# Side-chain replacements in a minibinder against YtrA

The binder covered a mostly helical surface of YtrA, an HTH-type transcriptional repressor from Eubacteriales. Nonpolar and aromatic side chains lined the middle of this surface, with charged and polar groups around its edges.

Target sequence: MPYHFNDTQPIYLQIIRLIKLNIVSGRWLPGERAPAVRELAVQYGVNPNTVQRSLSELEREGLMYSERTSGRFITKDAKQIQTVRDQMAQEYILQFVKNMLELGYHPQQIVTILEEEVEKSHEQ

Starting 70-residue binder: DLFSFFGFAGNEDEQELLIDKIREFARRARDYFEKNGKSMSEEEQEAVLYQFAEDLAQSLMEAFKAAENQ

Backbone model:
């Protein structure tokens, strides 16, 4: 089933996020060969040029590297993978706090809601 | 749930990577507000939340750098 991308952000940025999730979760392992551009384009239901743009950006960020005749590979740099994981978590938390404050929640209420939701997730 | 609220589409393993960070943020903020919150304006409390959220990635990155670089 093709992915459903939202309309509020460019598709190539959404692809970058999906691939970052694969890398930081270990679904795509350090040093492994990444799927080919055509493969990803079929999986995501997007133009191959959009995938190519996303992969080039990931390479520029140090999450992938190219070998001349072998394709693209997932970085072996565990420090970089951890850095990206932490940055993604920070982004989620900052956006959540901003959204809750805009909805009128007080700071201590925001903390209480997070504590409750974290506890629910853990008890499952 | 929390992950649906964030619009997070990852699987259970990906959500676990996020949950530890959220737990640490909430714990630090709760501890700080219990100690200091009665003397803080709402604006000051908001600033603390933003600062703690910004520091999460930075504090872990600083510890990681210290272990590898120094």
């Amino acid at each position: 089933m093709p992915y459903h991308f939202n309309d509020t952000q460019p598709i190539y940025l959404q692809i970058i996020r999906l691939i970052k999730l694969n890398i930081v979760s270990g679904r795509w392992l350090p040093g492994e060969r990444a799927p080919a551009v055509r493969e990803l384009a079929v999986q995501y239901g997007v133009n191959p040029n959009t995938v190519q743009r996303s992969l080039s950006e990931l390479e520029r960020e140090g999450l992938m590297y190219s070998e001349r005749t072998s394709g693209r590979f997932i970085t072996k740099d565990a420090k970089q993978i951890q850095t990206v994981r932490d940055q993604m978590a920070q982004e989620y938390i900052l956006q959540f706090v901003k959204n809750m404050l805009e909805l009128g929640y007080h700071p201590q209420q925001i903390v209480t809601i997070l504590e409750e939701e974290v506890e629910k997730s853990h008890e499952q | 749930d929390l992950f649906s609220f964030f619009g997070f589409a990852g699987n259970e393993d990906e959500q676990e990577l996020l949950i530890d960070k959220i737990r640490e943020f909430a714990r630090r903020a709760r501890d700080y507000f219990e100690k200091n919150g009665k003397s803080m304006s709402e604006e000051e409390q908001e600033a603390v939340l933003y600062q703690f959220a910004e520091d999460l990635a930075q504090s872990l990155m600083e510890a990681f750098k210290a272990a590898e670089n120094q």

All structures and outcomes here came from computation, and no affinity was measured. Each step was built on and compared with the incumbent, the best design so far. Replaced residues belong to the binder, and their contact partners to the target.

## Step 1: Phe6Tyr + Asp55Tyr + Leu60Phe

Phe6, in helix 1, lay against target Phe96, while Asp55 and Leu60 in helix 3 had no lasting partners. The replacements were expected to reduce affinity and were dropped. Tyr6 left Phe96 and only grazed Tyr92 and Gln95, Tyr55 brushed Gln90, and Phe60 stayed free. The lost aromatic contact may have contributed.

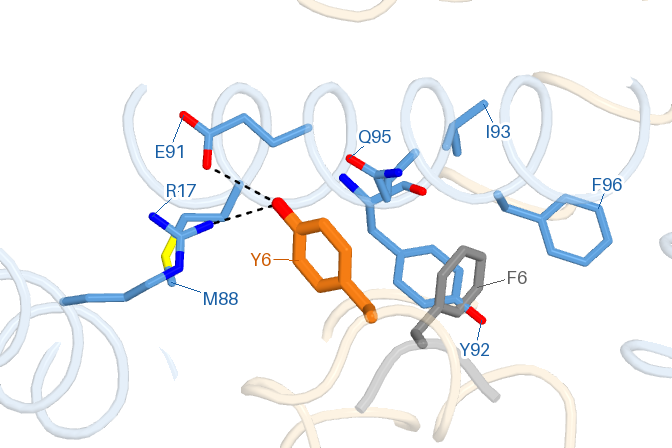
Phe6Tyr near target Tyr92, Gln95 and Phe96, with the old side chain gray, the new one orange and target residues blue. The close-ups each come from a single predicted structure, whose polar contacts are dashed; the text goes by what most predictions agree on, which may be fewer bonds.

## Step 2: Ile19Leu + Gln45Trp + Glu46Trp

Ile19, in helix 2, touched target Val118 and Ser121. In helix 3, Gln45 met Pro107 and hydrogen-bonded to Gln108, and Glu46 contacted Leu101 and Pro107. This set was expected to reduce affinity sharply and was discarded. No reliable complex emerged, possibly because adjacent tryptophans crowded the surface around Pro107.

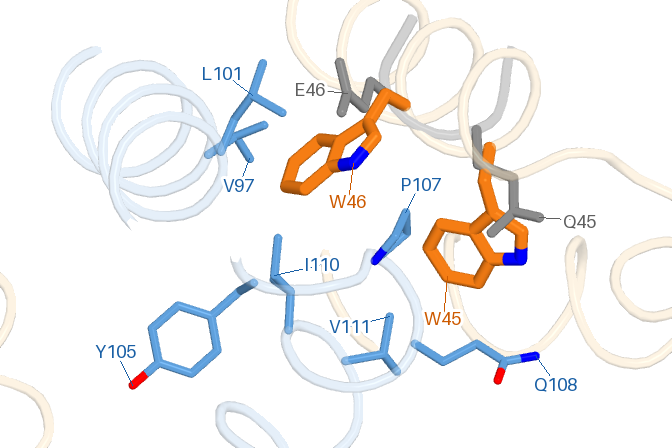
Gln45Trp and Glu46Trp beside target Leu101, Pro107 and Gln108.

## Step 3: Ile19Leu + Ala26Leu + Met61Ala

Ile19 rested on target Val118 and Ser121, Ala26 skimmed Val111, Leu114 and Glu115, and Met61 had no regular partner. A large reduction in affinity was expected, so the incumbent stood. The variant could not be placed with confidence, leaving no contacts to explain the loss.

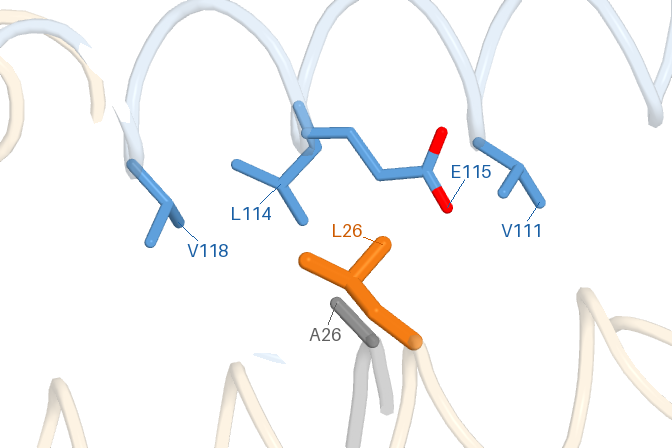
Ala26Leu near target Val111, Leu114 and Glu115.

## Step 4: Ala53Leu + Asp55Ser + Leu60Phe

In helix 3, Ala53 touched target Leu94, whereas Asp55 and Leu60 were unengaged. The variant was expected to have reduced affinity and was set aside. Leu53 added Ile93 and a backbone hydrogen bond to Gln90, and Phe60 reached Gln82 and Asp86. However, binder Tyr50 lost Val97 and binder Arg30 lost Val111 and Thr112, perhaps offsetting those gains.

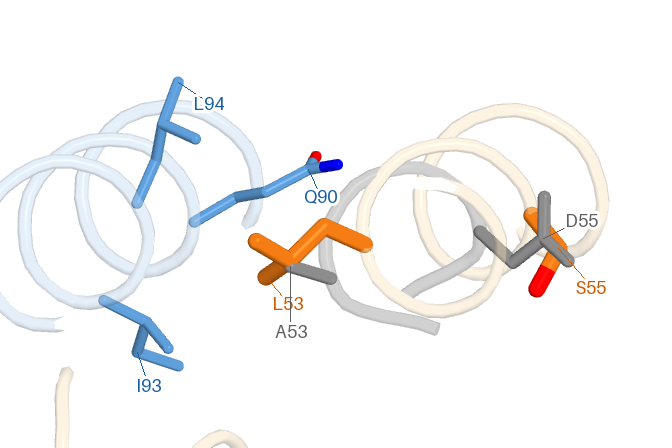
Ala53Leu and Asp55Ser with target Gln90, Ile93 and Leu94.

## Step 5: Phe8Arg + Glu14Arg + Glu42Gln

Phe8 contacted target Tyr92, Glu14 touched Leu21, and Glu42 hydrogen-bonded to His106 beside Pro107. Expected to reduce affinity greatly, the combination was rejected. Its binding position was uncertain. Putting a charge in place of nonpolar Phe8 was one plausible cause.

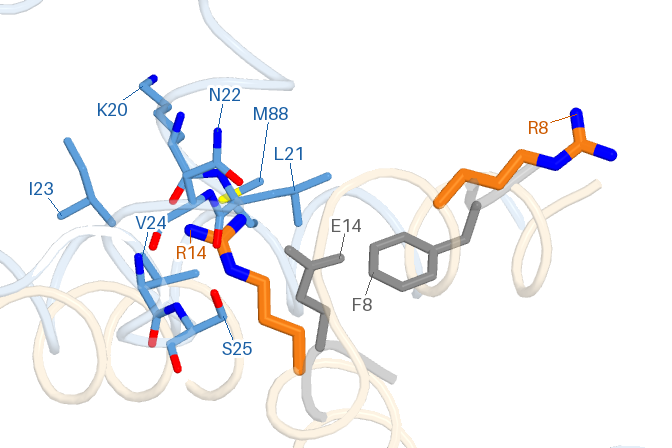
Phe8Arg and Glu14Arg near target Leu21, Val24 and Met88, with the variant overlaid on the earlier design's pose.

## Step 6: Arg23Met + Glu46Ile + Glu68Asp

Arg23 leaned on target Val118, Glu46 met Leu101 and Pro107, and Glu68 had no stable contact. These replacements were expected to reduce affinity and were not kept. Met23 and Ile46 merely retained the old partners, while Asp68 formed a salt bridge with Arg85. Losses elsewhere, including binder Leu18 against Tyr92 and binder Arg30 against Val111 and Thr112, may have mattered more.

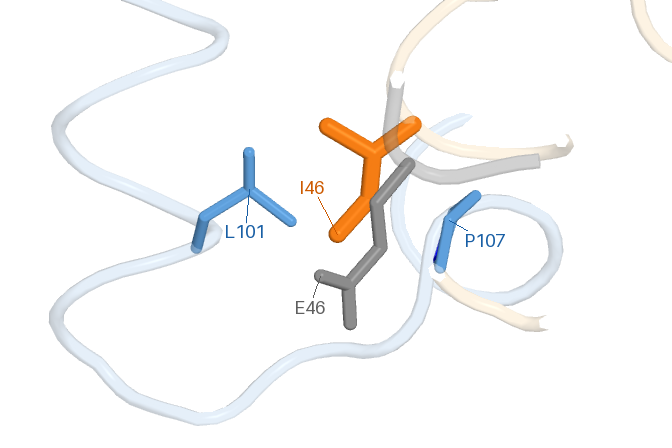
Glu46Ile against target Leu101 and Pro107.

## Step 7: Asp1Glu + Glu14Met + Arg23His

Terminal Asp1 grazed target Glu117, while Glu14 and Arg23 in helix 2 touched Leu21 and Val118, respectively. The expectation was a steep reduction in affinity, and the incumbent remained. Without a dependable model of the complex, the cause was unclear.

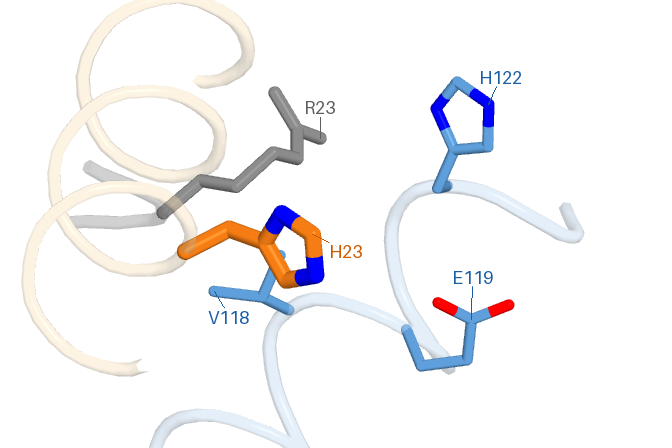
Arg23His near target Val118, Glu119 and His122, with the variant overlaid on the earlier design's pose.

## Step 8: Leu17Phe + Lys21Ser + Ala26Glu

Along helix 2, Leu17 contacted target Val24, Ser25 and Arg85, and Lys21 touched Ala89 and formed a salt bridge with Asp86. Ala26 lightly met Val111, Leu114 and Glu115. The set was expected to reduce affinity severely and was abandoned. No convincing arrangement was found. Removing the salt bridge and placing an acid near Glu115 could both have hurt.

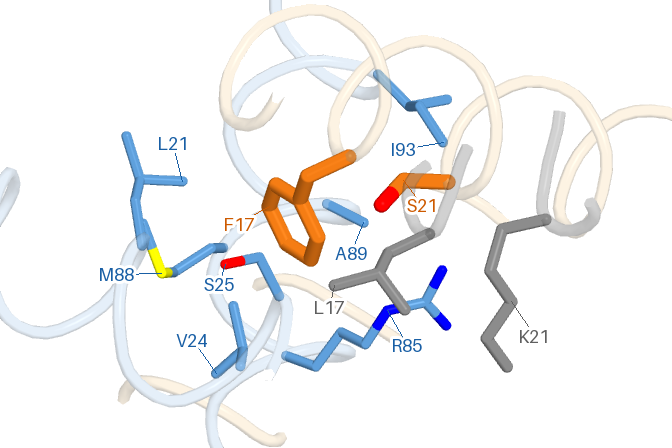
Leu17Phe and Lys21Ser near target Val24, Ser25, Arg85 and Ala89.

## Step 9: Gly10Arg + Leu56Phe + Lys65Arg

Gly10, in the loop after helix 1, and Lys65, in helix 3, lacked persistent contacts, and Leu56 only brushed target Ile93. This combination was expected to enhance affinity and became the incumbent.

The binder shifted on the target. Arg10 lay against Ser25 and Arg85 despite the like charge of the latter, Phe56 settled on Ile93, and Arg65 touched Gln82 and formed a salt bridge with Asp86. Binder Phe5 gained Tyr92 and Ile93, and the backbone of binder Phe8 hydrogen-bonded to Arg85. The larger side chains probably bridged gaps, though none could be credited alone.

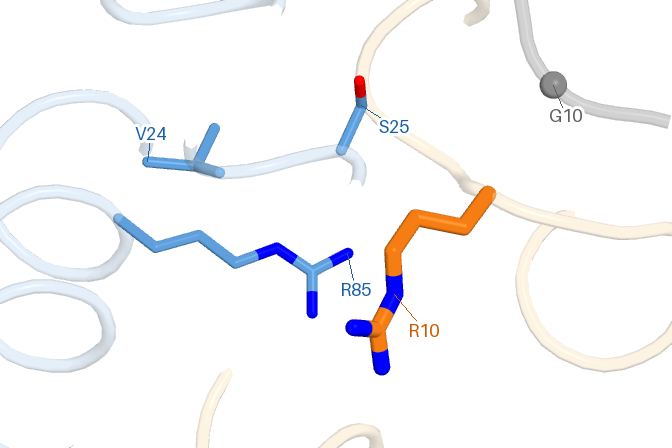
Gly10Arg with target Val24, Ser25 and Arg85, with the old binder overlaid on the new pose.

## Step 10: Arg10Glu + Leu49Ile + Met61Gln

Arg10 contacted target Ser25 and Arg85, Leu49 met Val97, Pro107 and Ile110, and Met61 now touched Arg85, Asp86 and Ala89. The replacements were expected to reduce affinity substantially and were dropped. Ile49 added Leu101, but Glu10 and Gln61 disengaged, and the binder moved, losing its backbone hydrogen bond to Arg85. Charge complementarity with Arg85 was apparently not enough at position 10.

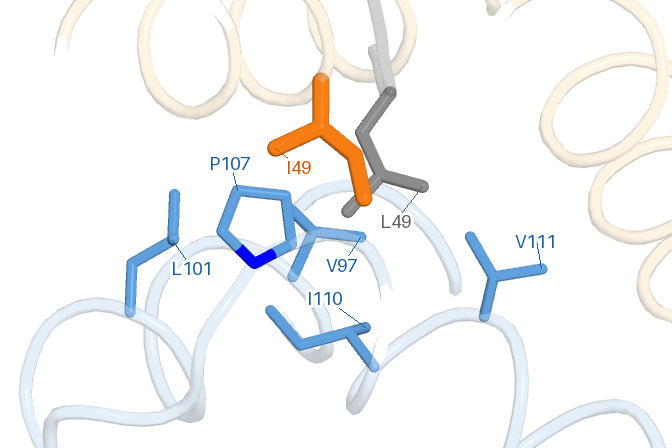
Leu49Ile among target Val97, Leu101, Pro107 and Ile110.

## Step 11: Ile19Val + Phe56Tyr + Met61Phe

Ile19 skimmed target Val118 and Ser121, Phe56 rested on Ile93, and Met61 contacted Arg85, Asp86 and Ala89. Greatly reduced affinity was expected, and the incumbent was retained. The complex could not be modelled reliably. A hydroxyl near Ile93 or a rigid ring at position 61 may have fitted poorly.

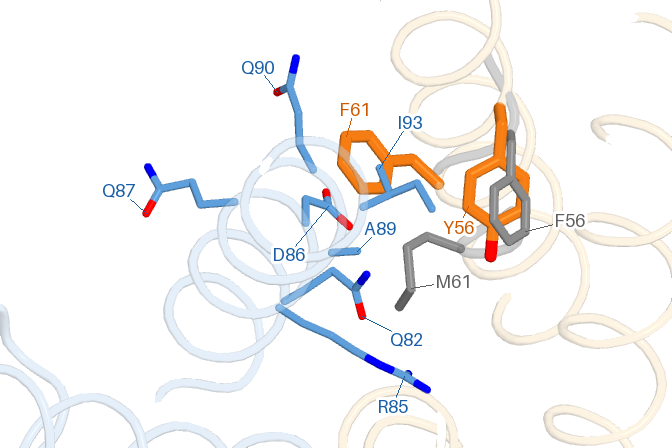
Phe56Tyr and Met61Phe near target Arg85, Asp86, Ala89 and Ile93.

## Step 12: Glu42Leu + Gln45Leu + Ala57Trp

Glu42 and Gln45 hydrogen-bonded to target His106 and Gln108, respectively, and Ala57 touched Gln90. This trio was expected to reduce affinity markedly and was discarded. Both leucines contacted Pro107 but could not supply those hydrogen bonds. Trp57 reached Ala89 and Ile93, and its bulk may have displaced helix 3, since binder Glu54, Met61 and Arg65 all lost contacts.

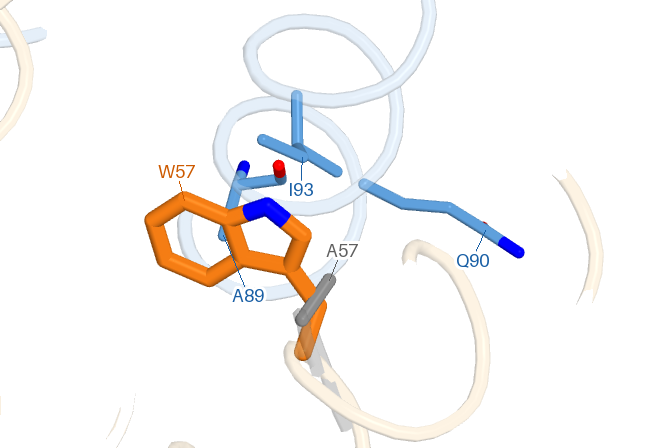
Ala57Trp beside target Ala89, Gln90 and Ile93.

## Step 13: Gly7Glu + Phe8Leu + Leu49Phe

Gly7 grazed target Leu21. Phe8 contacted Arg85, Met88 and Ala89, and Leu49 met Val97, Pro107 and Ile110. Together the replacements were expected to enhance affinity, and they were carried forward.

Glu7 lay against Leu21 and formed a salt bridge with Arg27. Leu8 kept Met88, Ala89 and the backbone hydrogen bond to Arg85, while Phe49 extended to Val111. The new charge pair and fuller coverage of a nonpolar patch were both plausible contributors.

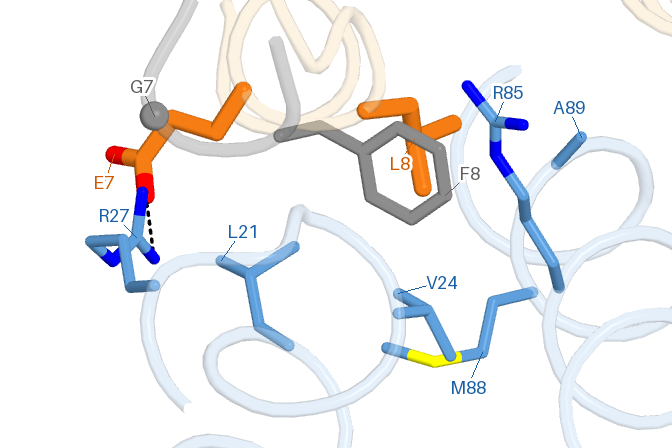
Gly7Glu and Phe8Leu with target Leu21, Arg27, Arg85, Met88 and Ala89.

## Step 14: Phe5Leu + Ile19Leu + Ala26Leu

Phe5 contacted target Tyr92, Ile93, Phe96 and Leu114, Ile19 touched Val118, and Ala26 met Val111 and Glu115. Affinity was expected to stay about the same, so the incumbent held. Leu5 traded Phe96 and Leu114 for Ala89, Leu19 added His122, and Leu26 added Leu114. Gains and losses seemingly balanced. The latter two replacements had been in the poorly ranked step 3 variant, suggesting that their effect depended on context.

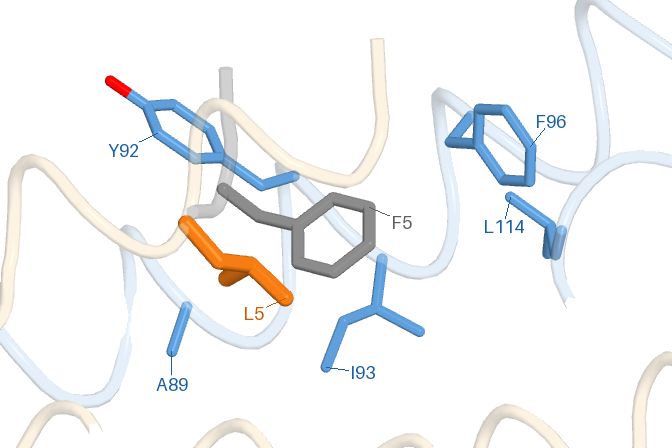
Phe5Leu among target Ala89, Tyr92, Ile93, Phe96 and Leu114.

## Step 15: Phe5Leu + Leu18Ile + Met61Ala

Phe5 again started against target Tyr92, Ile93, Phe96 and Leu114. Leu18 had no lasting partner, and Met61 touched Arg85, Asp86 and Ala89. Enhanced affinity was expected, making this the new incumbent.

Leu5 contacted Ala89, Tyr92 and Ile93, Ile18 stayed free, and Ala61 kept only Asp86. Binder Leu2 gained Ile93 and binder Leu8 gained Tyr92. Smaller side chains may have let the helices seat better, although step 14 gave no sign that Phe5Leu sufficed alone.

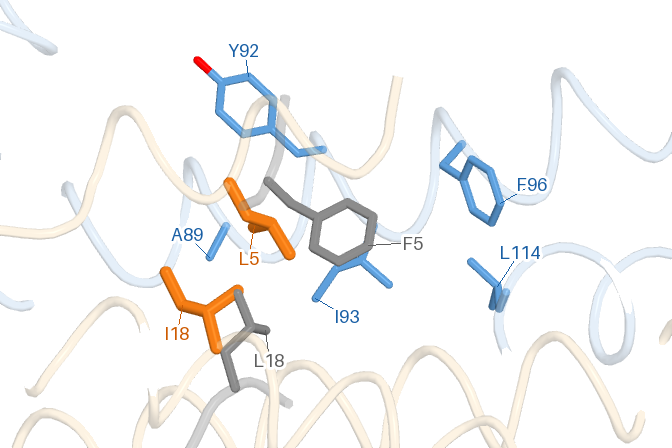
Phe5Leu and Leu18Ile, shown with target Ala89, Tyr92, Ile93 and Phe96.

## Step 16: Leu5Phe + Leu8Phe + Phe49Leu

Leu5 touched target Ala89, Tyr92 and Ile93; Leu8 met Arg85, Met88, Ala89 and Tyr92; and Phe49 covered Val97, Pro107, Ile110 and Val111. Restoring the starting residues was expected to reduce affinity, and the variant was rejected. Phe5 kept the same partners and Phe8 added Leu21, but Leu49 lost Val111 and binder Leu2 lost Ile93. This supported the two leucines and Phe49 as a group.

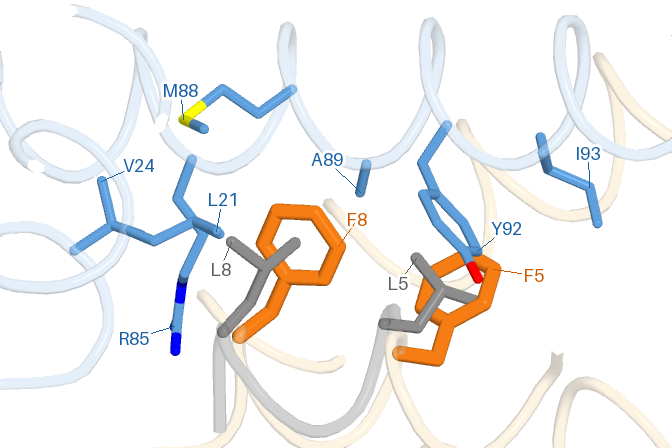
Leu5Phe and Leu8Phe near target Leu21, Met88, Ala89, Tyr92 and Ile93.

## Step 17: Ala29Ile + Phe33Tyr + Phe64Asp

Ala29 brushed target Val111, Phe33 contacted Pro107 and Gln108, and Phe64 lay against Arg85. The set was expected to reduce affinity and was not adopted. Ile29 engaged Val111 and Tyr33 lost Gln108. Asp64 formed a salt bridge with Arg85 but sat close to the like charge of Asp86. Binder Phe49 lost Val97 and Val111, and binder Arg10 lost a hydrogen bond to the Val24 backbone, any of which may have contributed.

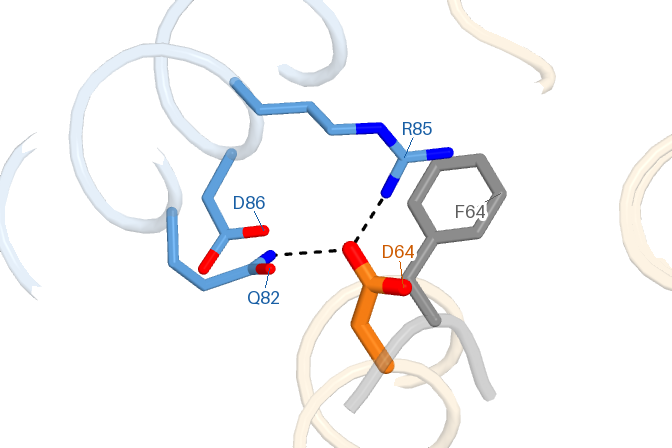
Phe64Asp beside target Gln82, Arg85 and Asp86.

## The final design

The best design came from step 15 and also carried the replacements of steps 9 and 13. It had a confidently modelled interface and was expected to enhance affinity greatly over the start.

Final sequence: DLFSLFELARNEDEQELIIDKIREFARRARDYFEKNGKSMSEEEQEAVFYQFAEDFAQSLAEAFRAAENQ

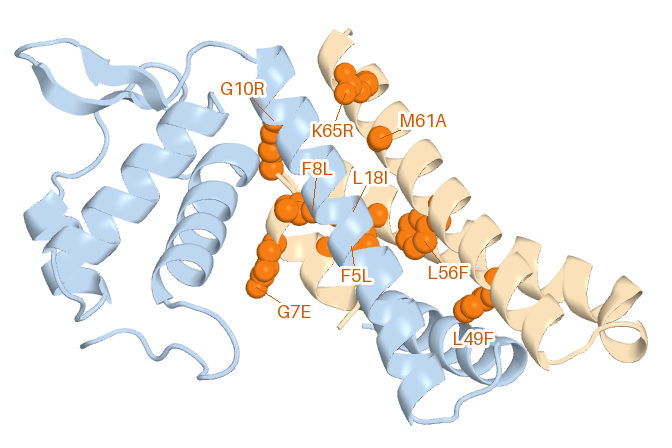
The whole final complex, with the target pale blue, the binder pale orange and side chains that differ from the start as orange spheres.

## What the target wants from a binder

The predictions favored nonpolar side chains along the central surface. Binder Leu2, Leu5, Leu8 and Phe56 together covered target Met88, Ala89, Tyr92, Ile93 and Phe96. Binder Phe49 and Tyr50 covered the patch from Val97 to Val111, while binder Ile22 and Phe25 met Leu114. Small alanines at binder positions 57 and 61 suited the surface by Gln90 and Asp86.

At the edges, the models favored long charged side chains: binder Arg10 by the Val24 backbone, Glu14 with Arg85, Arg30 with Glu115, and Arg65 with Asp86. Binder Glu7 touched Leu21, although its salt bridge with Arg27 was not evident in the final model.

The predictions disfavored sets that put tryptophan at binder positions 45, 46 or 57, tyrosine in place of interface phenylalanines, arginine at 8, or an acid at 10 or 64. Because replacements always came in groups, these preferences remained inferences about the individual positions.